Antibody interface edits against a phage protein from Erwinia tracheiphila

The target is a phage protein from Erwinia tracheiphila: MPAKLLMKEILQVTPDSKAELVIWEVDPAVKTSNHKYKYRLAYIVSNTCVVRYDNEAGKGDHKHIGDTEVKTIFTTVQQLLKDFWTDVKIFQR

The starting antibody Fv, with heavy (H:) and light (L:) chains each numbered sequentially, is: VH: QVQLVESGGGLIQPGGSLRLSCAVSGFSLSLVFMTWVRQAPGKGLEWVSVIWTDGNTNYADSVVGRFTISRDNSKNTLYLQMNSLRAEDTAVYYCASSPPRPSGSLHFFYWGQGTLVTVSS VL: DIQMTQSPSTLSASVGDRVTITCRASQSTDTKLAWYQQKPGKAPKLLIYDDRILRSGVPSRFSGSGSGTEFTLTISSLQPDDFATYYCQQDDSYYRVTFGQGTKVDIK

Structure prediction before any mutation:
């Protein structure tokens, strides 16, 4: 079955920062994540990605906060987006 | 390619009912806040209703009890059921979307072209 | 409920002029303000969101400022394409949405 685009957005968050959001529904499911969604959510401050959520690199569902990589648990796309924005909000000073 | 396309407008008598549709492509409407905004001929913009990502809804006082916003996520389509229509409901009806952001504000990044509803005897 | 009052209701300006439109909220909220442009027969277009963030693709001659109850849209050098009606918009903590009455900009 073909991939289905669920979200592709670039949103300025502040004058110096933006979020890049890409989410697909895929078949077959992403091997390392055990669900049908493939995503990359990035928060970029002055050309440096400081928050990232993705499951693309064979590492399963995970996030990067600065230089720290943490495994994540996927439930829903809505919760994924909430978690991403929560980390963005926390990172903002 | 984001598109929002309204349909279902037309001429109806007072007291009648219409259902408007907004077909969405380029994103999943379940991931954003979806809304209806109307504009009477020669007048300003008036918010009508919103459906949030969790499915909760809010309505303007002028339409509460008469209009129902809903969505069908499998068809990626937003609806507005309008009952007990009045002359003052005559307007172009737009659907619009707002992506959730840290500000929490409803700001409408994408709009349809609108569909005209005329309520007249 | 928030009432949003725009001023002026109508203005006439020449190409190259600096144009300022003010939006006043009846009370302050913790939400942000947006500005829209609308041309006759067309849907509104978002220019500025979250008080001052310029929407991608909007010319840099547009800027937003203000906070609390008073907000300003500025067009630094009016162009022929800027002939339109402008609306401010905010939501309140009860998830109701309010638009200003609009400001019509005529180019002369």
């Amino acid at each position: 079955m073909p991939a289905k685009l669920l979200m592709k957005e670039i949103l300025q968050v502040t004058p110096d920062s933006k979020a890049e959001l890409v989410i697909w529904e895929v078949d077959p499911a992403v091997k390392t994540s055990n669900h049908k969604y493939k995503y990359r959510l990035a928060y970029i401050v002055s050309n440096t990605c400081v928050v990232r959520y993705d499951n693309e690199a064979g590492k399963g569902d995970h996030k990067h906060i600065g230089d720290t990589e943490v495994k994540t648990i996927f439930t829903t796309v809505q919760q994924l987006l909430k978690d991403f924005w929560t980390d963005v909000k926390i990172f903002q000073r | 390619q984001v598109q929002l396309v309204e349909s279902g407008g037309g001429l109806i008598q007072p007291g009648g009912s219409l259902r408007l549709s907004c077909a969405v492509s380029g994103f999943s409407l379940s991931l954003v806040f979806m809304t209806w905004v109307r504009q009477a001929p020669g007048k300003g913009l008036e918010w009508v209703s919103v459906i949030w990502t969790d499915g909760n809804t809010n309505y303007a006082d002028s339409v509460v009890g008469r209009f129902t916003i809903s969505r069908d996520n499998s068809k990626n389509t937003l609806y507005l059921q309008m009952n007990s229509l009045r002359a003052e409901d005559t307007a172009v009806y737009y659907c619009a979307s707002s992506p959730p952001r840290p500000s929490g504000s409803l700001h409408f990044f994408y709009w349809g072209q609108g569909t005209l509803v005329t309520v007249s005897s | 409920d928030i009432q949003m009052t725009q001023s002026p209701s109508t203005l006439s300006a020449s190409v190259g002029d600096r144009v300022t439109i003010t939006c006043r909220a009846s009370q302050s909220t913790d939400t942000k303000l947006a500005w829209y442009q609308q041309k006759p027969g067309k849907a509104p277009k978002l220019l500025i969101y979250d008080d001052r963030i310029l929407r991608s693709g909007v010319p840099s001659r547009f800027s937003g400022s203000g906070s609390g109850t008073e907000f300003t849209l500025t067009i630094s050098s009016l162009q022929p394409d800027d002939f339109a009606t402008y609306y401010c918009q905010q939501d309140d903590s009860y998830y109701r949405v309010t638009f200003g009455q609009g400001t019509k900009v005529d180019i002369k």

All structures and effects on binding described here are computed estimates, and none has been tested by experiment.

(1) The first design changes H:Ser28 to Thr in CDR-H1. The serine lies against target Leu6, and their backbones share a hydrogen bond. Applied to this binder, the edit is predicted to be detrimental to binding. Threonine keeps both interactions, so the contacts do not explain the cost of its extra methyl group. The serine stays.

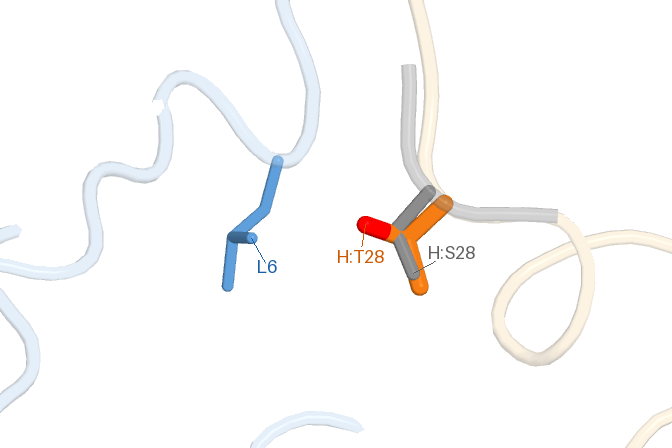
H:Ser28 to Thr, with the old side chain in gray, the new one in orange and target Leu6 in blue. Here and below, any dashes link polar atoms that lie close in one sampled model; the discussion ignores those that don't recur across predictions.

(2) This design pairs H:Pro102 to Ala in CDR-H3 with L:Ile53 to Tyr in CDR-L2. The proline rests on target Val13 and Trp85, and the isoleucine on target Gln12, Val13 and Thr14. The predicted effect on binding is strongly negative, and neither edit is kept. No reliable complex emerges. A more flexible loop or an oversized ring beside the target strand could each be responsible.

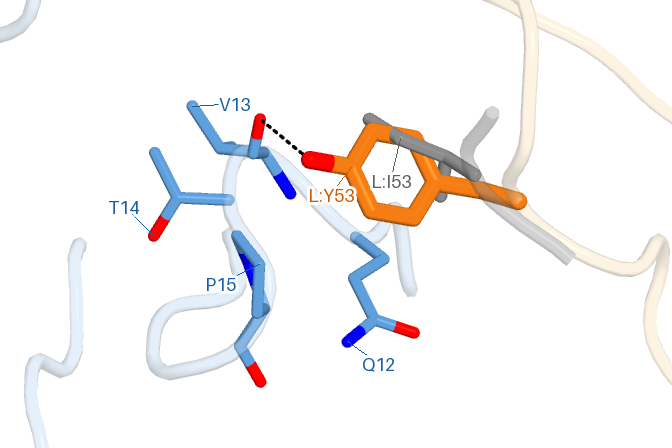
L:Ile53 to Tyr beside target Gln12, Val13, Thr14 and Pro15.

(3) The edits are H:Phe27 to Tyr, H:Leu31 to Asn and H:Pro102 to Arg. On the target, the phenylalanine grazes Leu6, the leucine sits among Leu6, Met7, Val77, Gln78 and Leu81, and the proline meets Val13 and Trp85. Per the model, the combination probably impairs recognition severely, and it is dropped. The antibody cannot be placed with confidence. All three edits bring polar groups to largely hydrophobic surfaces, a plausible cost that cannot be divided among them.

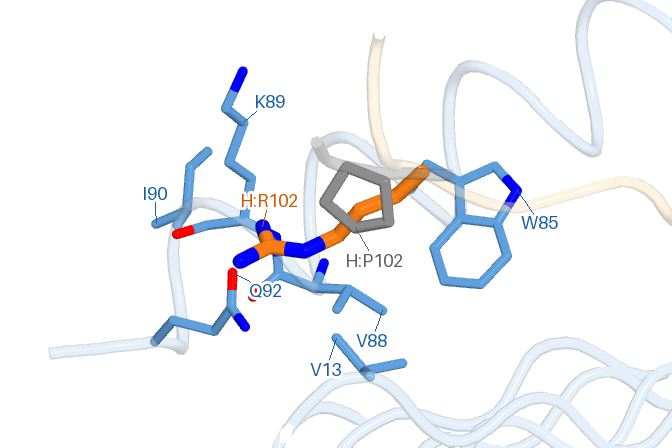
H:Pro102 to Arg, overlaid on the earlier pose, near target Val13, Trp85, Val88, Lys89 and Gln92.

(4) Here H:Phe27 to Leu accompanies H:Ser28 to Pro. Both original residues meet target Leu6, the first only lightly and the second through packing and a backbone hydrogen bond. With these edits, predicted binding suffers greatly, so the starting sequence remains the best design so far. There is no dependable pose to inspect, but proline lacks an amide hydrogen and restricts the main chain, which could disrupt the backbone pairing.

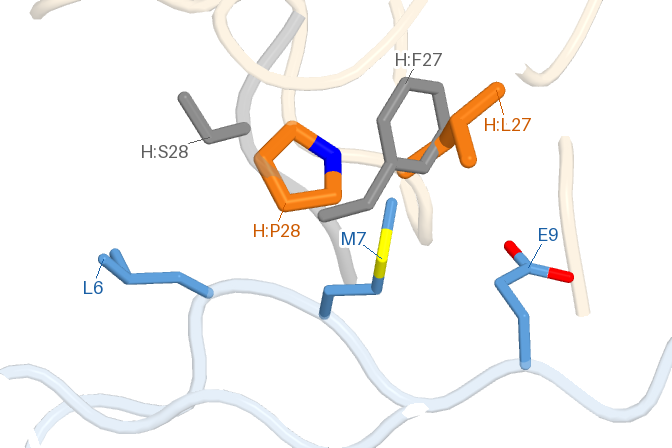
H:Ser28 to Pro and H:Phe27 to Leu near target Leu6, Met7 and Glu9.

(5) This design changes H:Pro99 to Phe in CDR-H3, where the proline touches target Leu11. Given this edit, the variant is expected to surpass the best design so far in binding, and it is carried forward. The phenylalanine retains target Leu11 and also reaches Met7 and Glu9. Alternate residues of a strand face the same way, and the broad ring probably helps by covering more of that face.

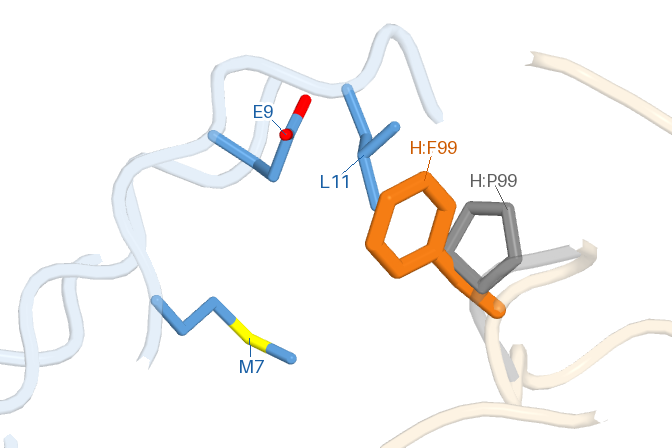
H:Pro99 to Phe with target Met7, Glu9 and Leu11.

(6) H:Phe27 to Leu now comes alone, replacing the ring that brushes target Leu6. In its presence, modeled binding appears enhanced, and the edit is kept. The leucine packs against target Met7, while L:Ile53 trades target Val13 for Pro15. A smaller aliphatic side chain may fit this strand better. The result also points to H:Ser28 to Pro as the likely problem in design 4, although that design lacks H:Phe99.

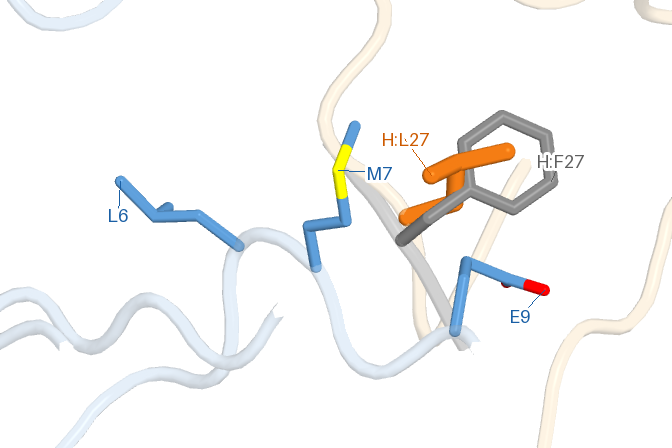
H:Phe27 to Leu with target Leu6, Met7 and Glu9.

(7) The next edit is H:Phe109 to Arg, at a CDR-H3 position that leans on target Leu11. Applied to this binder, it is predicted to be highly detrimental to binding, and the phenylalanine stays. The model finds no convincing arrangement of the complex. A charged group is probably a poor substitute for an aromatic ring against leucine, which offers nothing to repay the loss of hydration.

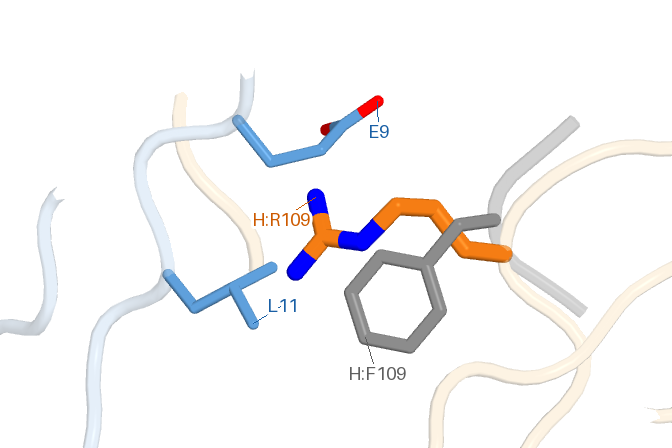
H:Phe109 to Arg near target Glu9 and Leu11.

(8) This design changes H:Pro100 to Glu in CDR-H3, where the proline's backbone forms a hydrogen bond with target Trp85. The computed effect on binding is about neutral, and the edit is not adopted. The bond survives, as suits an interaction that needs no particular side chain. Elsewhere, H:Arg101 gains contact with target Leu11 and L:Ile53 moves from target Pro15 back to Val13, with no evident net benefit.

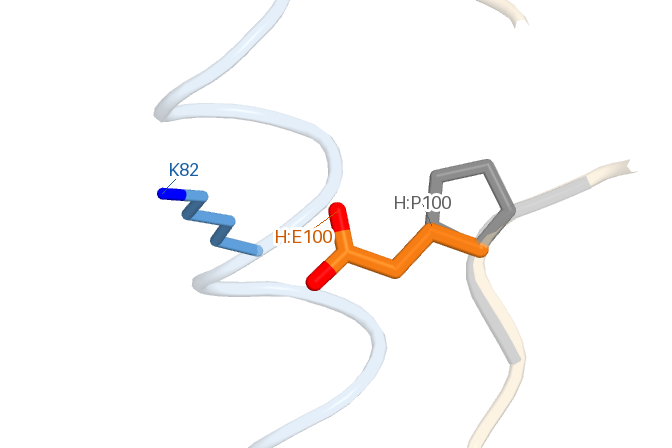
H:Pro100 to Glu near target Lys82.

(9) The edit is H:Leu31 to Met. This leucine bridges target strand residues Leu6 and Met7 and helix residues Val77, Gln78 and Leu81. Per the model, the edit probably impairs recognition severely, so leucine is retained. No trustworthy pose is available. Since methionine is also hydrophobic, the site seems to select for shape, favoring branched leucine over a longer, more flexible chain.

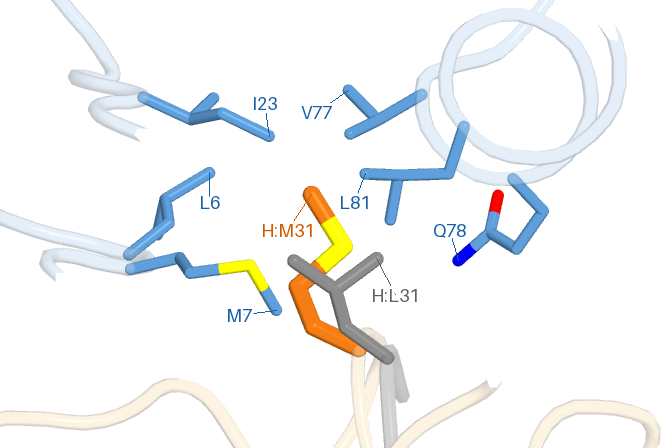
H:Leu31 to Met among target Leu6, Met7, Ile23, Val77, Gln78 and Leu81.

(10) This design changes H:Pro102 to Leu. In the best design so far, the proline lies against target Trp85. With this edit, predicted binding suffers greatly, and the proline stays. The complex is too uncertain to yield new contacts. Hydrophobicity alone seems insufficient here too, and proline's compact ring or its restraint on the loop may matter.

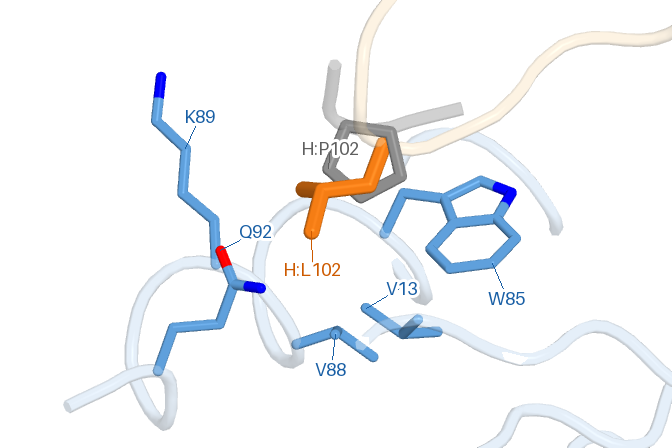
H:Pro102 to Leu near target Val13, Trp85, Val88, Lys89 and Gln92.

(11) H:Pro100 to Glu returns alongside L:Asp91 to Ser and L:Tyr94 to Ser. The proline has its backbone bond to target Trp85, while neither CDR-L3 residue touches the target steadily. Given these edits, the variant is expected to surpass the best design so far in binding, and all three are carried forward. The backbone bond persists, the serines make no steady contact, and L:Ile53 exchanges target Pro15 for Val13. Because the glutamate alone is about neutral, the light-chain edits probably contribute, separately or in combination with it, but the contacts do not show how.

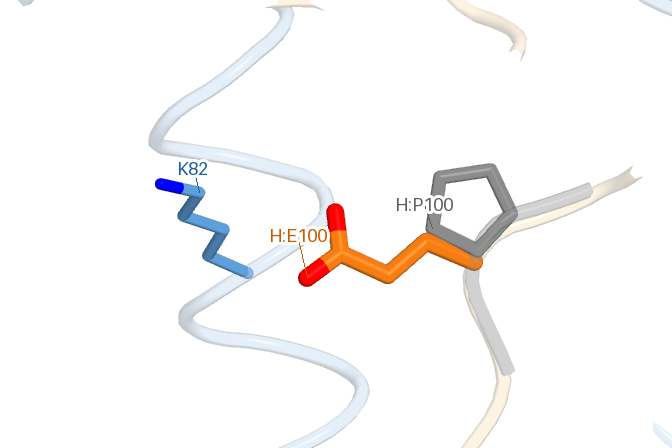
H:Pro100 to Glu beside target Lys82.

(12) The edits are H:Arg101 to Gly and L:Ile53 to Val. The arginine touches target Leu11, and the isoleucine spans target Gln12, Val13 and Thr14. In their presence, modeled binding appears greatly diminished, and both edits are discarded. Glycine only skims target Trp85, and valine keeps only target Gln12. H:Pro102 gains a backbone hydrogen bond to target Lys89, but H:Leu31 loses target Leu81. Reduced packing from either shortened residue could explain the decline, as could a loop loosened by glycine.

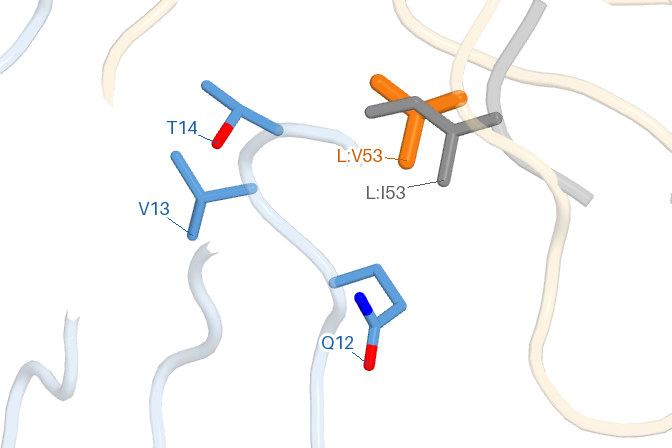
L:Ile53 to Val with target Gln12, Val13 and Thr14.

(13) This design combines H:Thr53 to Ser, H:Tyr110 to Trp and L:Tyr49 to Phe. The threonine just reaches target Gln78. H:Tyr110 packs against and hydrogen-bonds to target Glu9, while the framework residue L:Tyr49 rests on target Gln12 and bonds to its backbone. Applied to this binder, the set is predicted to be highly detrimental to binding and is not kept. No clear binding mode emerges. Both aromatic replacements remove a hydroxyl, so lost hydrogen bonds are a reasonable explanation, though no edit is isolated.

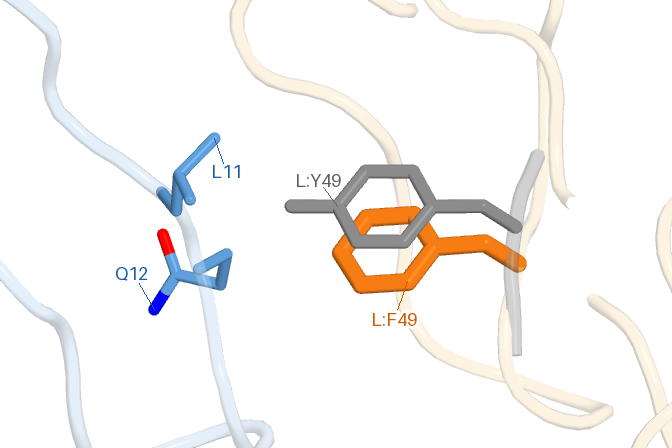
L:Tyr49 to Phe near target Leu11 and Gln12.

(14) The edits are H:Leu31 to Val, H:Glu100 to Ser and L:Tyr49 to Gln. The old residues respectively fill the site between target strand and helix, bond to target Trp85, and engage target Gln12. The predicted effect on binding is strongly negative, and none is adopted. Valine holds target Leu6, Met7 and Val77 but misses Gln78 and Leu81. Glutamine keeps the bond to the target Gln12 backbone without the packing, and L:Ile53 loses target Val13. These losses probably outweigh the serine's extra hydrogen bond to target Trp85 and new packing of H:Thr53 against target Gln78.

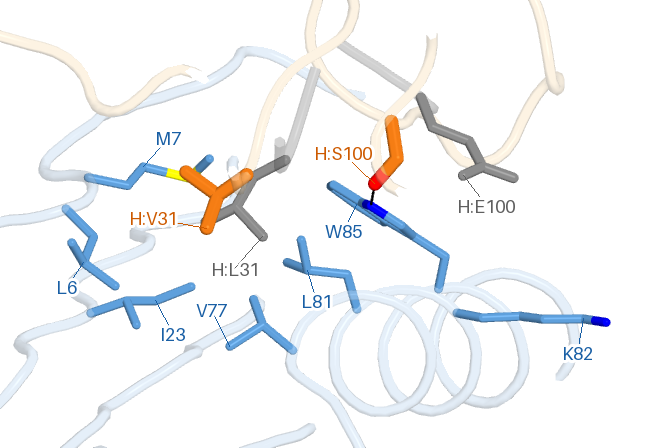
H:Leu31 to Val and H:Glu100 to Ser with target Leu6, Met7, Val77, Leu81, Lys82 and Trp85.

(15) This design joins H:Phe33 to Leu in CDR-H1 with H:Trp52 to Asp in CDR-H2. Neither aromatic residue has a lasting contact with the target. Per the model, the pair probably enhances recognition, and both edits are carried forward. The new residues also lack steady contacts, but H:Ser30 gains a hydrogen bond to target Gln78, and H:Asp54 and H:Glu100 form salt bridges with target Lys82. Removing bulk may let these neighbors approach the helix, although the share of each edit is unknown.

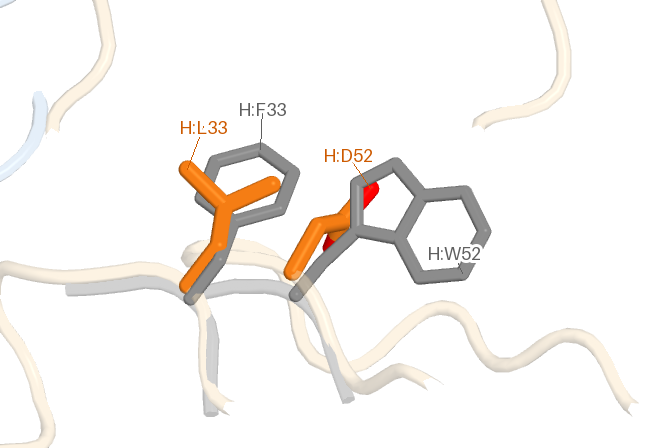
H:Phe33 to Leu and H:Trp52 to Asp, with no target residue close enough to be drawn.

(16) The edit is H:Asp54 to Glu, at one of the residues salt-bridged to target Lys82. With this change, predicted binding is essentially unaffected, and the aspartate stays. Glutamate forms the same bridge, suggesting that the flexible lysine accommodates either length of acidic side chain.

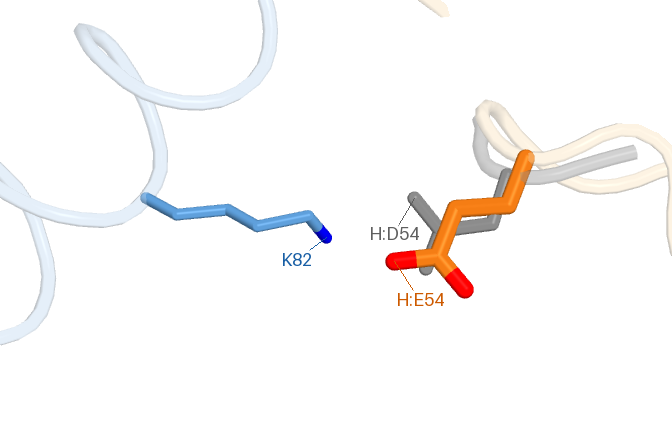
H:Asp54 to Glu with target Lys82.

(17) This design combines H:Ser28 to Glu, H:Asp54 to Pro and H:Pro102 to Asp. On the target, the serine pairs with Leu6, the aspartate bridges to Lys82, and the proline now contacts Val13, Trp85 and Lys89. Given these edits, the variant is expected to fall short of the best design so far in binding, and it is set aside. H:Glu28 keeps the interactions with target Leu6 and adds a salt bridge to Lys4. H:Asp102 retains target Trp85, which H:Arg101 also meets, and trades Val13 and Lys89 for a hydrogen bond to Gln92. However, H:Pro54 makes no steady contact, both bridges to target Lys82 vanish, H:Ser30 loses a hydrogen bond to target Gln78, and L:Ile53 loses target Val13. The new interactions apparently fail to repay these losses.

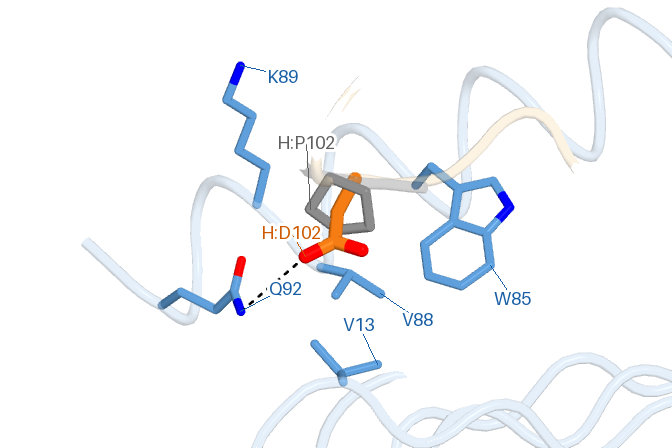
H:Pro102 to Asp near target Val13, Trp85, Val88, Lys89 and Gln92.

The best design overall is design 15: VH: QVQLVESGGGLIQPGGSLRLSCAVSGLSLSLVLMTWVRQAPGKGLEWVSVIDTDGNTNYADSVVGRFTISRDNSKNTLYLQMNSLRAEDTAVYYCASSFERPSGSLHFFYWGQGTLVTVSS VL: DIQMTQSPSTLSASVGDRVTITCRASQSTDTKLAWYQQKPGKAPKLLIYDDRILRSGVPSRFSGSGSGTEFTLTISSLQPDDFATYYCQQSDSSYRVTFGQGTKVDIK

Its heavy-chain edits are H:Phe27 to Leu, H:Phe33 to Leu, H:Trp52 to Asp, H:Pro99 to Phe and H:Pro100 to Glu, and its light-chain edits are L:Asp91 to Ser and L:Tyr94 to Ser. It is predicted to bind far better than the starting antibody, with a confidently modeled interface.

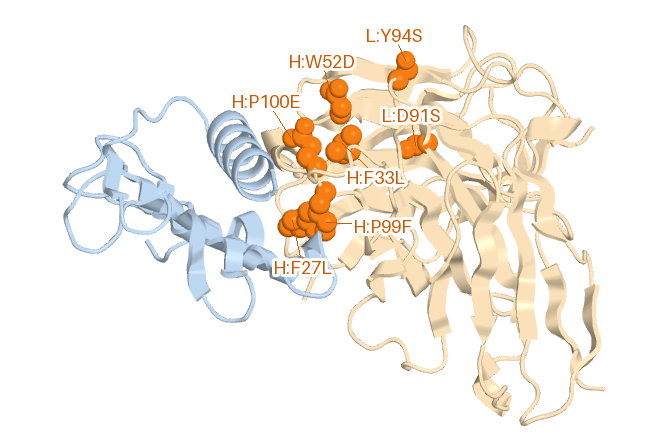
The whole final complex, with the target in pale blue, the binder in pale orange and side chains that differ from the start as orange spheres.

Against this target, the predictions favor closely fitted hydrophobic side chains. H:Leu31 suits the site between strand and helix, and H:Leu27 suits target Met7. The rings of H:Phe99 and H:Phe109 cover target Leu11, with the former extending to Met7 and Glu9. H:Pro102 fits against target Trp85, and L:Ile53 spans target Gln12 to Thr14.

Around this packing, the favored design holds backbone hydrogen bonds from H:Ser28 to target Leu6 and from H:Glu100 to target Trp85. H:Tyr110 and L:Tyr49 bond to target Glu9 and the Gln12 backbone, while H:Ser30 and H:Thr53 bond to target Gln78 and Lys82. That lysine also pairs with the acids H:Glu100 and H:Asp54, the latter replaceable by glutamate. These bridges appear once the smaller H:Leu33 and H:Asp52 are present, so positions without direct contacts also deserve attention.

The predictions disfavor methionine in place of H:Leu31, leucine in place of H:Pro102, arginine in place of H:Phe109, and threonine or probably proline in place of H:Ser28. With less certainty, the combined edits argue against removing the interface tyrosine hydroxyls, trimming well-packed side chains, or giving up established packing and the target Lys82 bridges for new polar contacts.